An antibody Fv against a Coccidioides inhibitor I9 domain

The target is the inhibitor I9 domain of the subtilisin-like protease CPC735_047380 from Coccidioides posadasii: SYVVVMNDGLSGLDFESHVKSMAKVQKANALKRDFDNTADGVKFKYNINGWQAYSGKFDNKTIQSILDDPRVNYIEPQRTFR

The starting binder is an antibody Fv: VH: QVQLQESGPGLVKPSETLSLTCTVSGFEIDYHQMHWVRQAPGKGLEWLGVIHGLGYPRYNTPFTSRLTISVDTSKNQFSLKLSSVTAADTAVYYCARSHNGALAHWGQGTLVTVSS VL: EIVLTQSPDFQSVTPKEKVTITCRASQSVGSYLHWYQQKPDQSPKLLIKHASTLESGIPSRFSGSGSGTDFTLTINSLEAEDAATYYCQQAGSFSGTFGQGTKLEIK

Computed backbone of the complex, before any changes:
Amino acid sequence: SYVVVMNDGLSGLDFESHVKSMAKVQKANALKRDFDNTADGVKFKYNINGWQAYSGKFDNKTIQSILDDPRVNYIEPQRTFR
Amino acid sequence: QVQLQESGPGLVKPSETLSLTCTVSGFEIDYHQMHWVRQAPGKGLEWLGVIHGLGYPRYNTPFTSRLTISVDTSKNQFSLKLSSVTAADTAVYYCARSHNGALAHWGQGTLVTVSS
Amino acid sequence: EIVLTQSPDFQSVTPKEKVTITCRASQSVGSYLHWYQQKPDQSPKLLIKHASTLESGIPSRFSGSGSGTDFTLTINSLEAEDAATYYCQQAGSFSGTFGQGTKLEIK
């Protein structure tokens, strides 16, 4: 799982548009490989005082698409608290 | 304190491979996008390519056949190899990190001369 | 492929005057256009990100404007240390393309 962090100052519409596009890409990639894949990959969306990010499970092909979007700042692995 | 430092041979013979390393401190490159940019003497800036710490490179079109960018996250380094060099590849080579889509942090640059 | 064309290539300027540099993209890049300053023998320095956002630590005499294909960097009340070469960079598809540069010299 990954957390995708967006650039500062992104509008809510641009954020939602990006998330929808990447969900569509992930769903399309999952259908080509394994029809038992149930999700568009996106789990949670965050907006904390303008800090916008989303979490999910994405295959390598979808991660490359995410990184190609100029609205994306960086990606981190989602951590498990202990 | 983010710092980037280019290193490698300053002189490379024609037809050989130019090889440079960027050593990074102040952040871990694992999940960031790292760039190479060069500047021939008296000329403008030329973007060469980018790599994410997960190992997803993208190259400027003229260089796709000669350029390899790689990452070693255990050393917090990323590297450039440019094969079959000519005098036209003589340039100052910069490594840089993007932040919020722009190249906010740059190394000092290292001059590489291609000459017999 | 997106080509960035800057104007002018060179300008000789007087301190305290307003200076305007333009950058035109061959295709729309939205607001994903950045400006850099480079002084002789130095690394480029980010001035303006996303067309108009001033980078931290950059003097307020610098400003940027524009969207789509036409962008402007303005230096309001030029200072002697602003003599440098200025580059625009697009990131509309992925980071990569720079303009050819605009060199400013002080009279």

Each chain is numbered sequentially; binder residues carry VH or VL, and unmarked residues belong to the target. All structures and binding effects here are computed, not measured.

The site runs from a helix bearing Gln64, Leu67 and Asp68, through a loop, into the strand from Asn73 to Glu76, and includes a second loop at Asn7 and Asp8. Each mutant is built on, and compared with, the current lead, which changes only when a mutant surpasses it.

The first mutant, VH Gly101→Ser, alters a CDR-H3 residue that grazes Asn7. Predicted binding improves, and this becomes the current lead. The serine brushes Asn7 and Pro70, while VH Tyr56 moves its hydrogen bond from Asn60 to Asp68. Since serine touches so little, it may act by restricting a flexible loop.

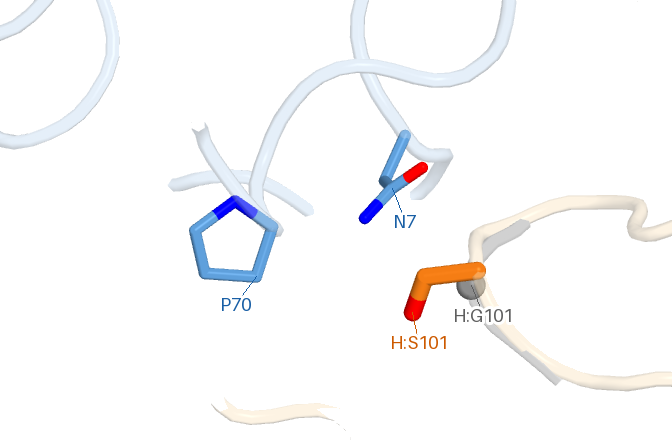
VH Gly101→Ser, with the old residue gray, the new one orange, and target Asn7 and Pro70 blue. Throughout, dashed lines are the polar contacts of just the one model drawn; the text follows the consensus of the predictions, so the two can differ.

VH Tyr31→Thr/His52→Ala replaces a CDR-H1 ring lying on Glu76 and Pro77 and a CDR-H2 ring lying on Leu67. With these mutations, the binder is expected to bind far less avidly. The pose shifts, and the threonine rests on Ile75 instead, although the alanine still meets Leu67. Lost bulk may be responsible, but this pair cannot show at which position.

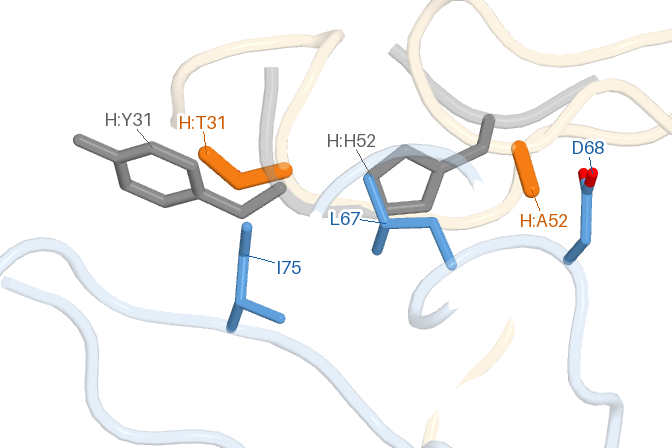
VH Tyr31→Thr/His52→Ala near target Leu67, Asp68 and Ile75, with the old binder laid onto the new pose.

VH His52→Gln changes only the histidine against Leu67. Should it be adopted, the target is predicted to be held far more weakly. Glutamine still touches Leu67 and bonds to the Ile75 backbone, but VH Tyr31 loses its own backbone bond there and VH His32 leaves Tyr74. The histidine ring probably helps keep CDR-H1 seated.

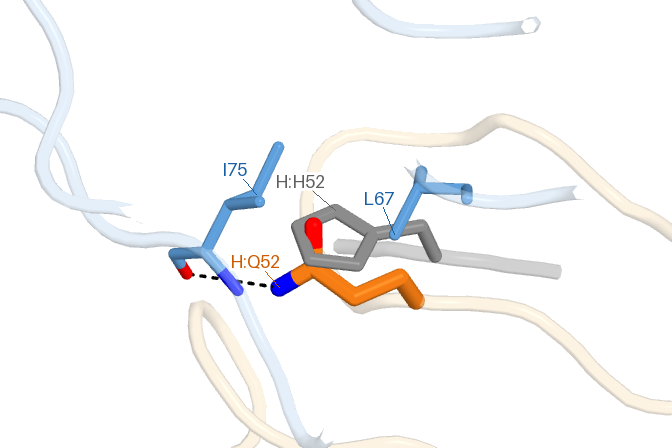
VH His52→Gln beside target Leu67 and Ile75.

VH Tyr56→Gln removes a CDR-H2 ring that covers Gln64, Leu67 and Asp68 and hydrogen-bonds to the aspartate. Modelled binding deteriorates. Glutamine only skims the helix, the pose shifts, and the backbone bond between VH Tyr31 and Ile75 disappears. That displacement may matter more than the missing ring.

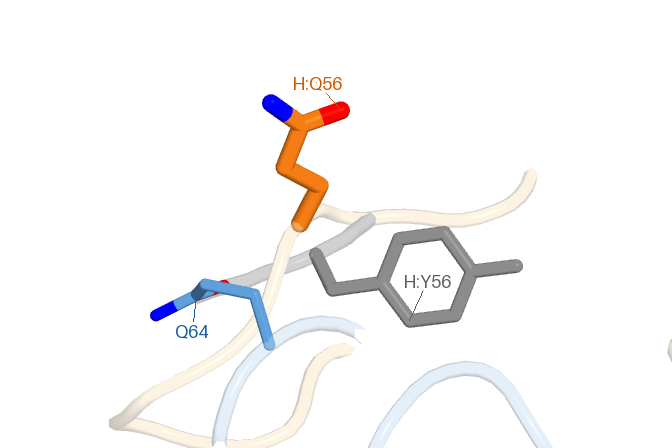
VH Tyr56→Gln near target Gln64, with the old binder laid onto the new pose.

VL Tyr32→Trp enlarges a CDR-L1 ring resting on Pro70 and Arg71. With tryptophan, the binder is expected to bind much as before. The partners are unchanged, suggesting that this loop offers a larger ring little extra.

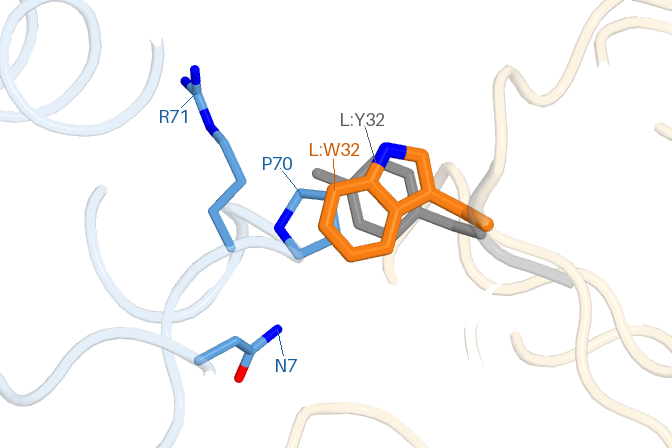
VL Tyr32→Trp with target Asn7, Pro70 and Arg71.

In VH Asn100→Asp/VL Ser93→Lys, the original asparagine lies against Asn7 and hydrogen-bonds to Asp8 and Asn73, while the serine grazes Asp68 and Pro70. If both are adopted, the predicted hold is about equally tight. Aspartate keeps most of the bonds, perhaps offsetting its like charge beside Asp8, and lysine finds no lasting partner.

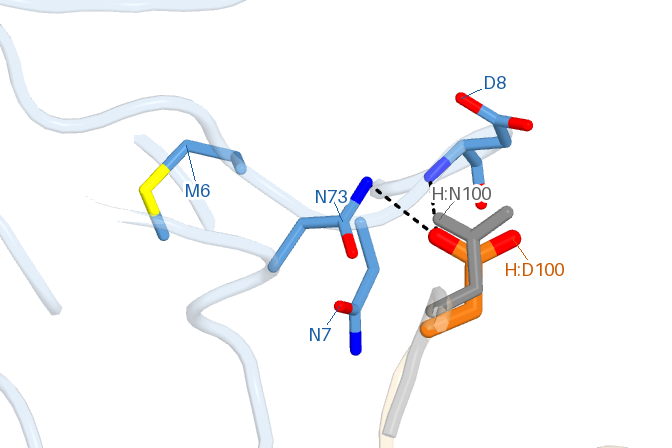
VH Asn100→Asp among target Asn7, Asp8 and Asn73.

VH His99→Gln/Ser101→Gly changes two light CDR-H3 contacts, the histidine's with Asn73 and the serine's with Asn7 and Pro70. Computed binding deteriorates slightly. Glutamine scarcely reaches Asn73, and VH Tyr56 returns to Asn60. Undoing the earlier serine gain is a plausible cause, though the glutamine may contribute.

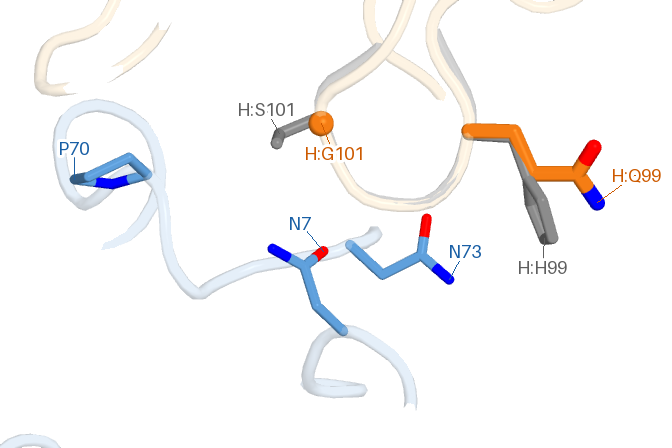
VH His99→Gln/Ser101→Gly with target Asn7, Pro70 and Asn73.

VL Tyr32→Phe takes the hydroxyl from the ring on Pro70 and Arg71. The binder is predicted to bind about as avidly as before. Phenylalanine keeps both contacts, so the ring common to all three residues tried here seems sufficient.

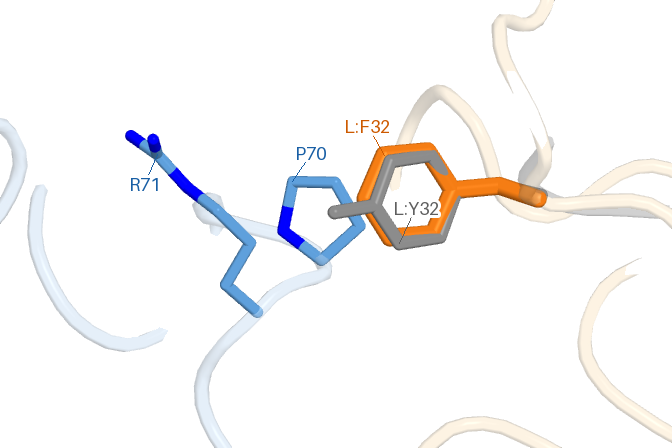
VL Tyr32→Phe beside target Pro70 and Arg71.

VH Asp30→Ile alters a CDR-H1 residue with no stable partner on the target. Should it be adopted, the modelled grip stays about the same. Isoleucine reaches Pro77 and VH Glu28 forms a salt bridge with Arg79, but hydrogen bonds to Leu67 and Asp68 lapse. The gains and losses may cancel.

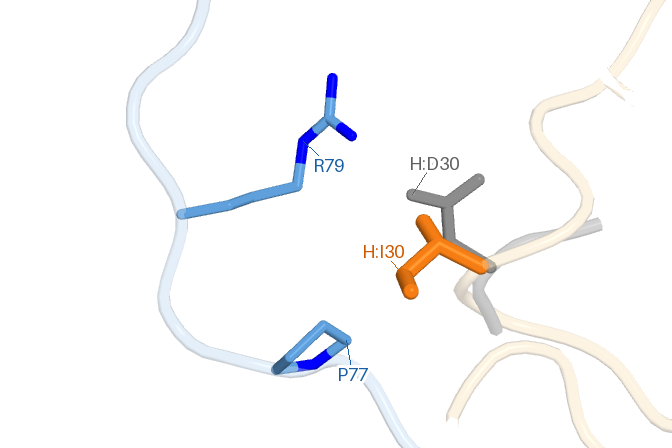
VH Asp30→Ile near target Pro77 and Arg79.

VH Tyr31→Thr/Tyr56→Asp removes one ring from Glu76 and Pro77 and another from the helix. Predicted binding remains comparable. The threonine preserves the backbone bond to Ile75, and the aspartate's backbone bonds to Gln64. Neither ring appears essential, which points to VH His52→Ala as the likelier cause of the earlier pair's large loss.

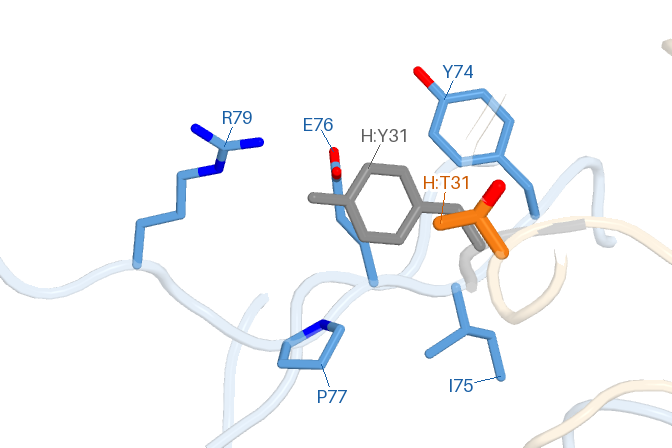
VH Tyr31→Thr alongside target Tyr74, Ile75, Glu76 and Pro77.

VH Gln33→Arg/His99→Tyr replaces a CDR-H1 glutamine bonded to the Leu67 backbone and the histidine grazing Asn73. With this pair, the binder is expected to bind more avidly, and it becomes the current lead. Arginine bonds to the backbones of Leu67, Asp69 and Val72, while tyrosine lies against Asn73 and Tyr74. Arginine's several donors plausibly suit the carbonyls exposed where a helix ends, but this mutant cannot divide the credit.

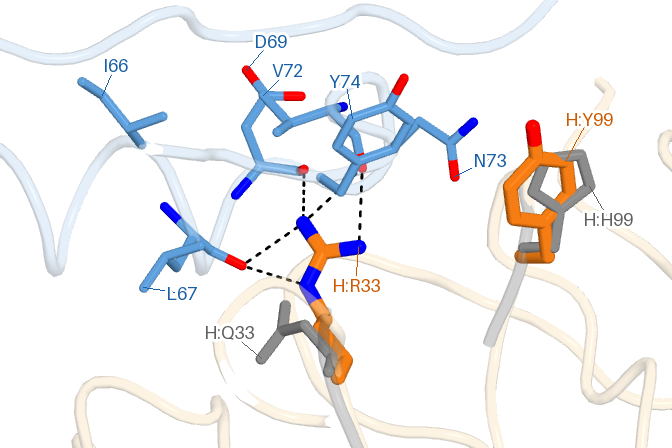
VH Gln33→Arg/His99→Tyr with target Leu67, Asp69, Val72, Asn73 and Tyr74.

VH Tyr56→Phe/Asn100→Asp alters the tyrosine on the helix, now bonded to Asn60, and the asparagine bridging Asp8 and Asn73. Should both be adopted, the target is predicted to be held about as tightly. Phenylalanine covers the same helix residues and aspartate again keeps most bonds, so the hydroxyl and amide both seem dispensable. VH Tyr99 leaves Tyr74, while new polar contacts form elsewhere.

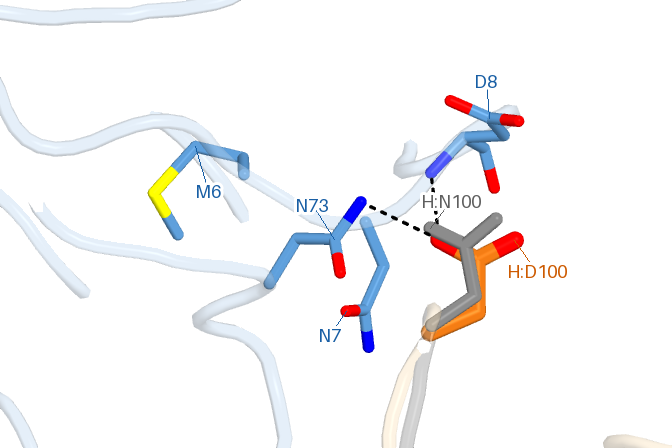
VH Asn100→Asp beside target Met6, Asn7, Asp8 and Asn73.

VH Tyr56→Ile replaces the ring that spans Asn60, Ile63, Gln64 and Leu67. Computed binding remains comparable. Isoleucine touches only Gln64, but VH His52 gains hydrogen bonds to Gln64 and Asp68, and VH Leu54 reaches Ile63. These neighbours apparently compensate.

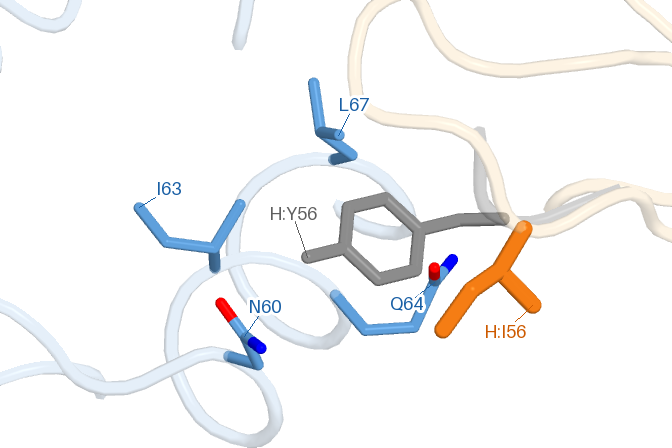
VH Tyr56→Ile with target Asn60, Ile63, Gln64 and Leu67.

VH Gly53→Phe adds bulk at a CDR-H2 position that makes no persistent target contact. With it, the binder is predicted to bind more avidly, and the mutation joins the current lead. Phenylalanine finds no regular partner either, so the contacts do not explain the gain.

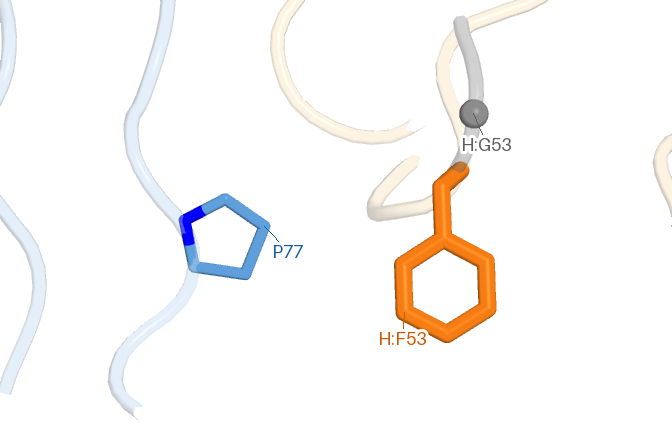
VH Gly53→Phe with target Pro77.

VH Tyr99→His reverts the residue now resting on Tyr74. Should it be adopted, the modelled hold weakens, so tyrosine stays. Histidine merely brushes Asn73. This isolates a contribution from VH Tyr99, probably through its longer reach toward the strand.

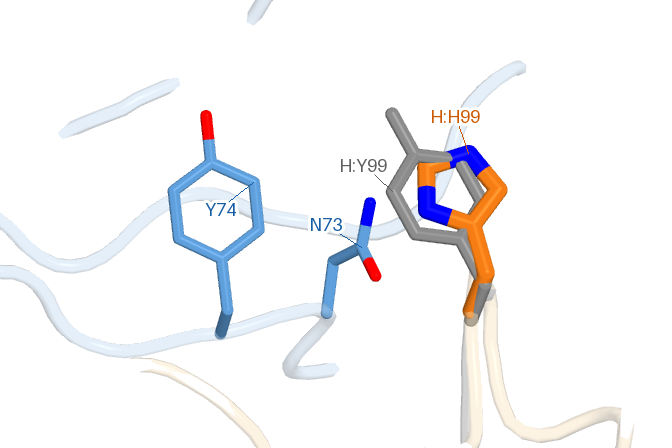
VH Tyr99→His near target Asn73 and Tyr74.

The best design, predicted to bind far better than the start, carries VH Gln33→Arg/Gly53→Phe/His99→Tyr/Gly101→Ser: VH: QVQLQESGPGLVKPSETLSLTCTVSGFEIDYHRMHWVRQAPGKGLEWLGVIHFLGYPRYNTPFTSRLTISVDTSKNQFSLKLSSVTAADTAVYYCARSYNSALAHWGQGTLVTVSS VL: EIVLTQSPDFQSVTPKEKVTITCRASQSVGSYLHWYQQKPDQSPKLLIKHASTLESGIPSRFSGSGSGTDFTLTINSLEAEDAATYYCQQAGSFSGTFGQGTKLEIK

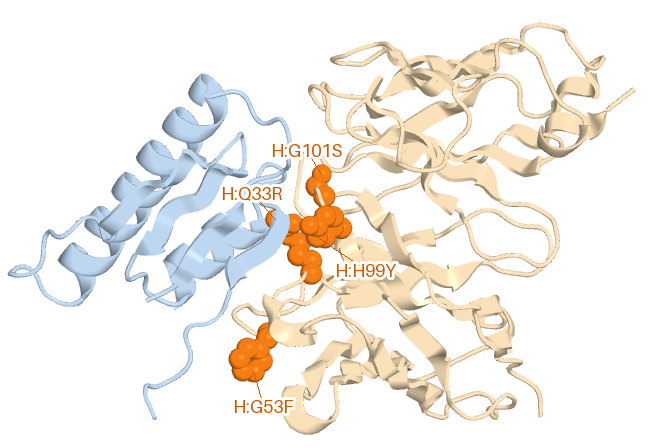
The whole final complex, with the target pale blue, the binder pale orange and the mutated side chains as orange spheres.

For this target, the predictions favor a binder that hydrogen-bonds to exposed backbone and sets rings against Leu67 and Tyr74. VH Tyr31 pairs its backbone with Ile75, VH Asn100 bridges Asp8 and Asn73, and VH Arg33 engages the helix end, although its benefit is never tested alone. VH His52 and VH Tyr99 supply the rings, and the unvaried VH Arg58 forms a salt bridge with Asp68. VH Phe53 and VH Ser101 are favored over glycine despite little direct contact.

The predictions tolerate any of three aromatics at VL 32, isoleucine at VH 30 and, in paired mutants, threonine at VH 31 and aspartate at VH 100. VH 56 accepts several side chains, though glutamine there shifts the pose and fares worse. They disfavor returning VH 99 to histidine and, above all, exchanging VH His52 for glutamine or, probably, alanine.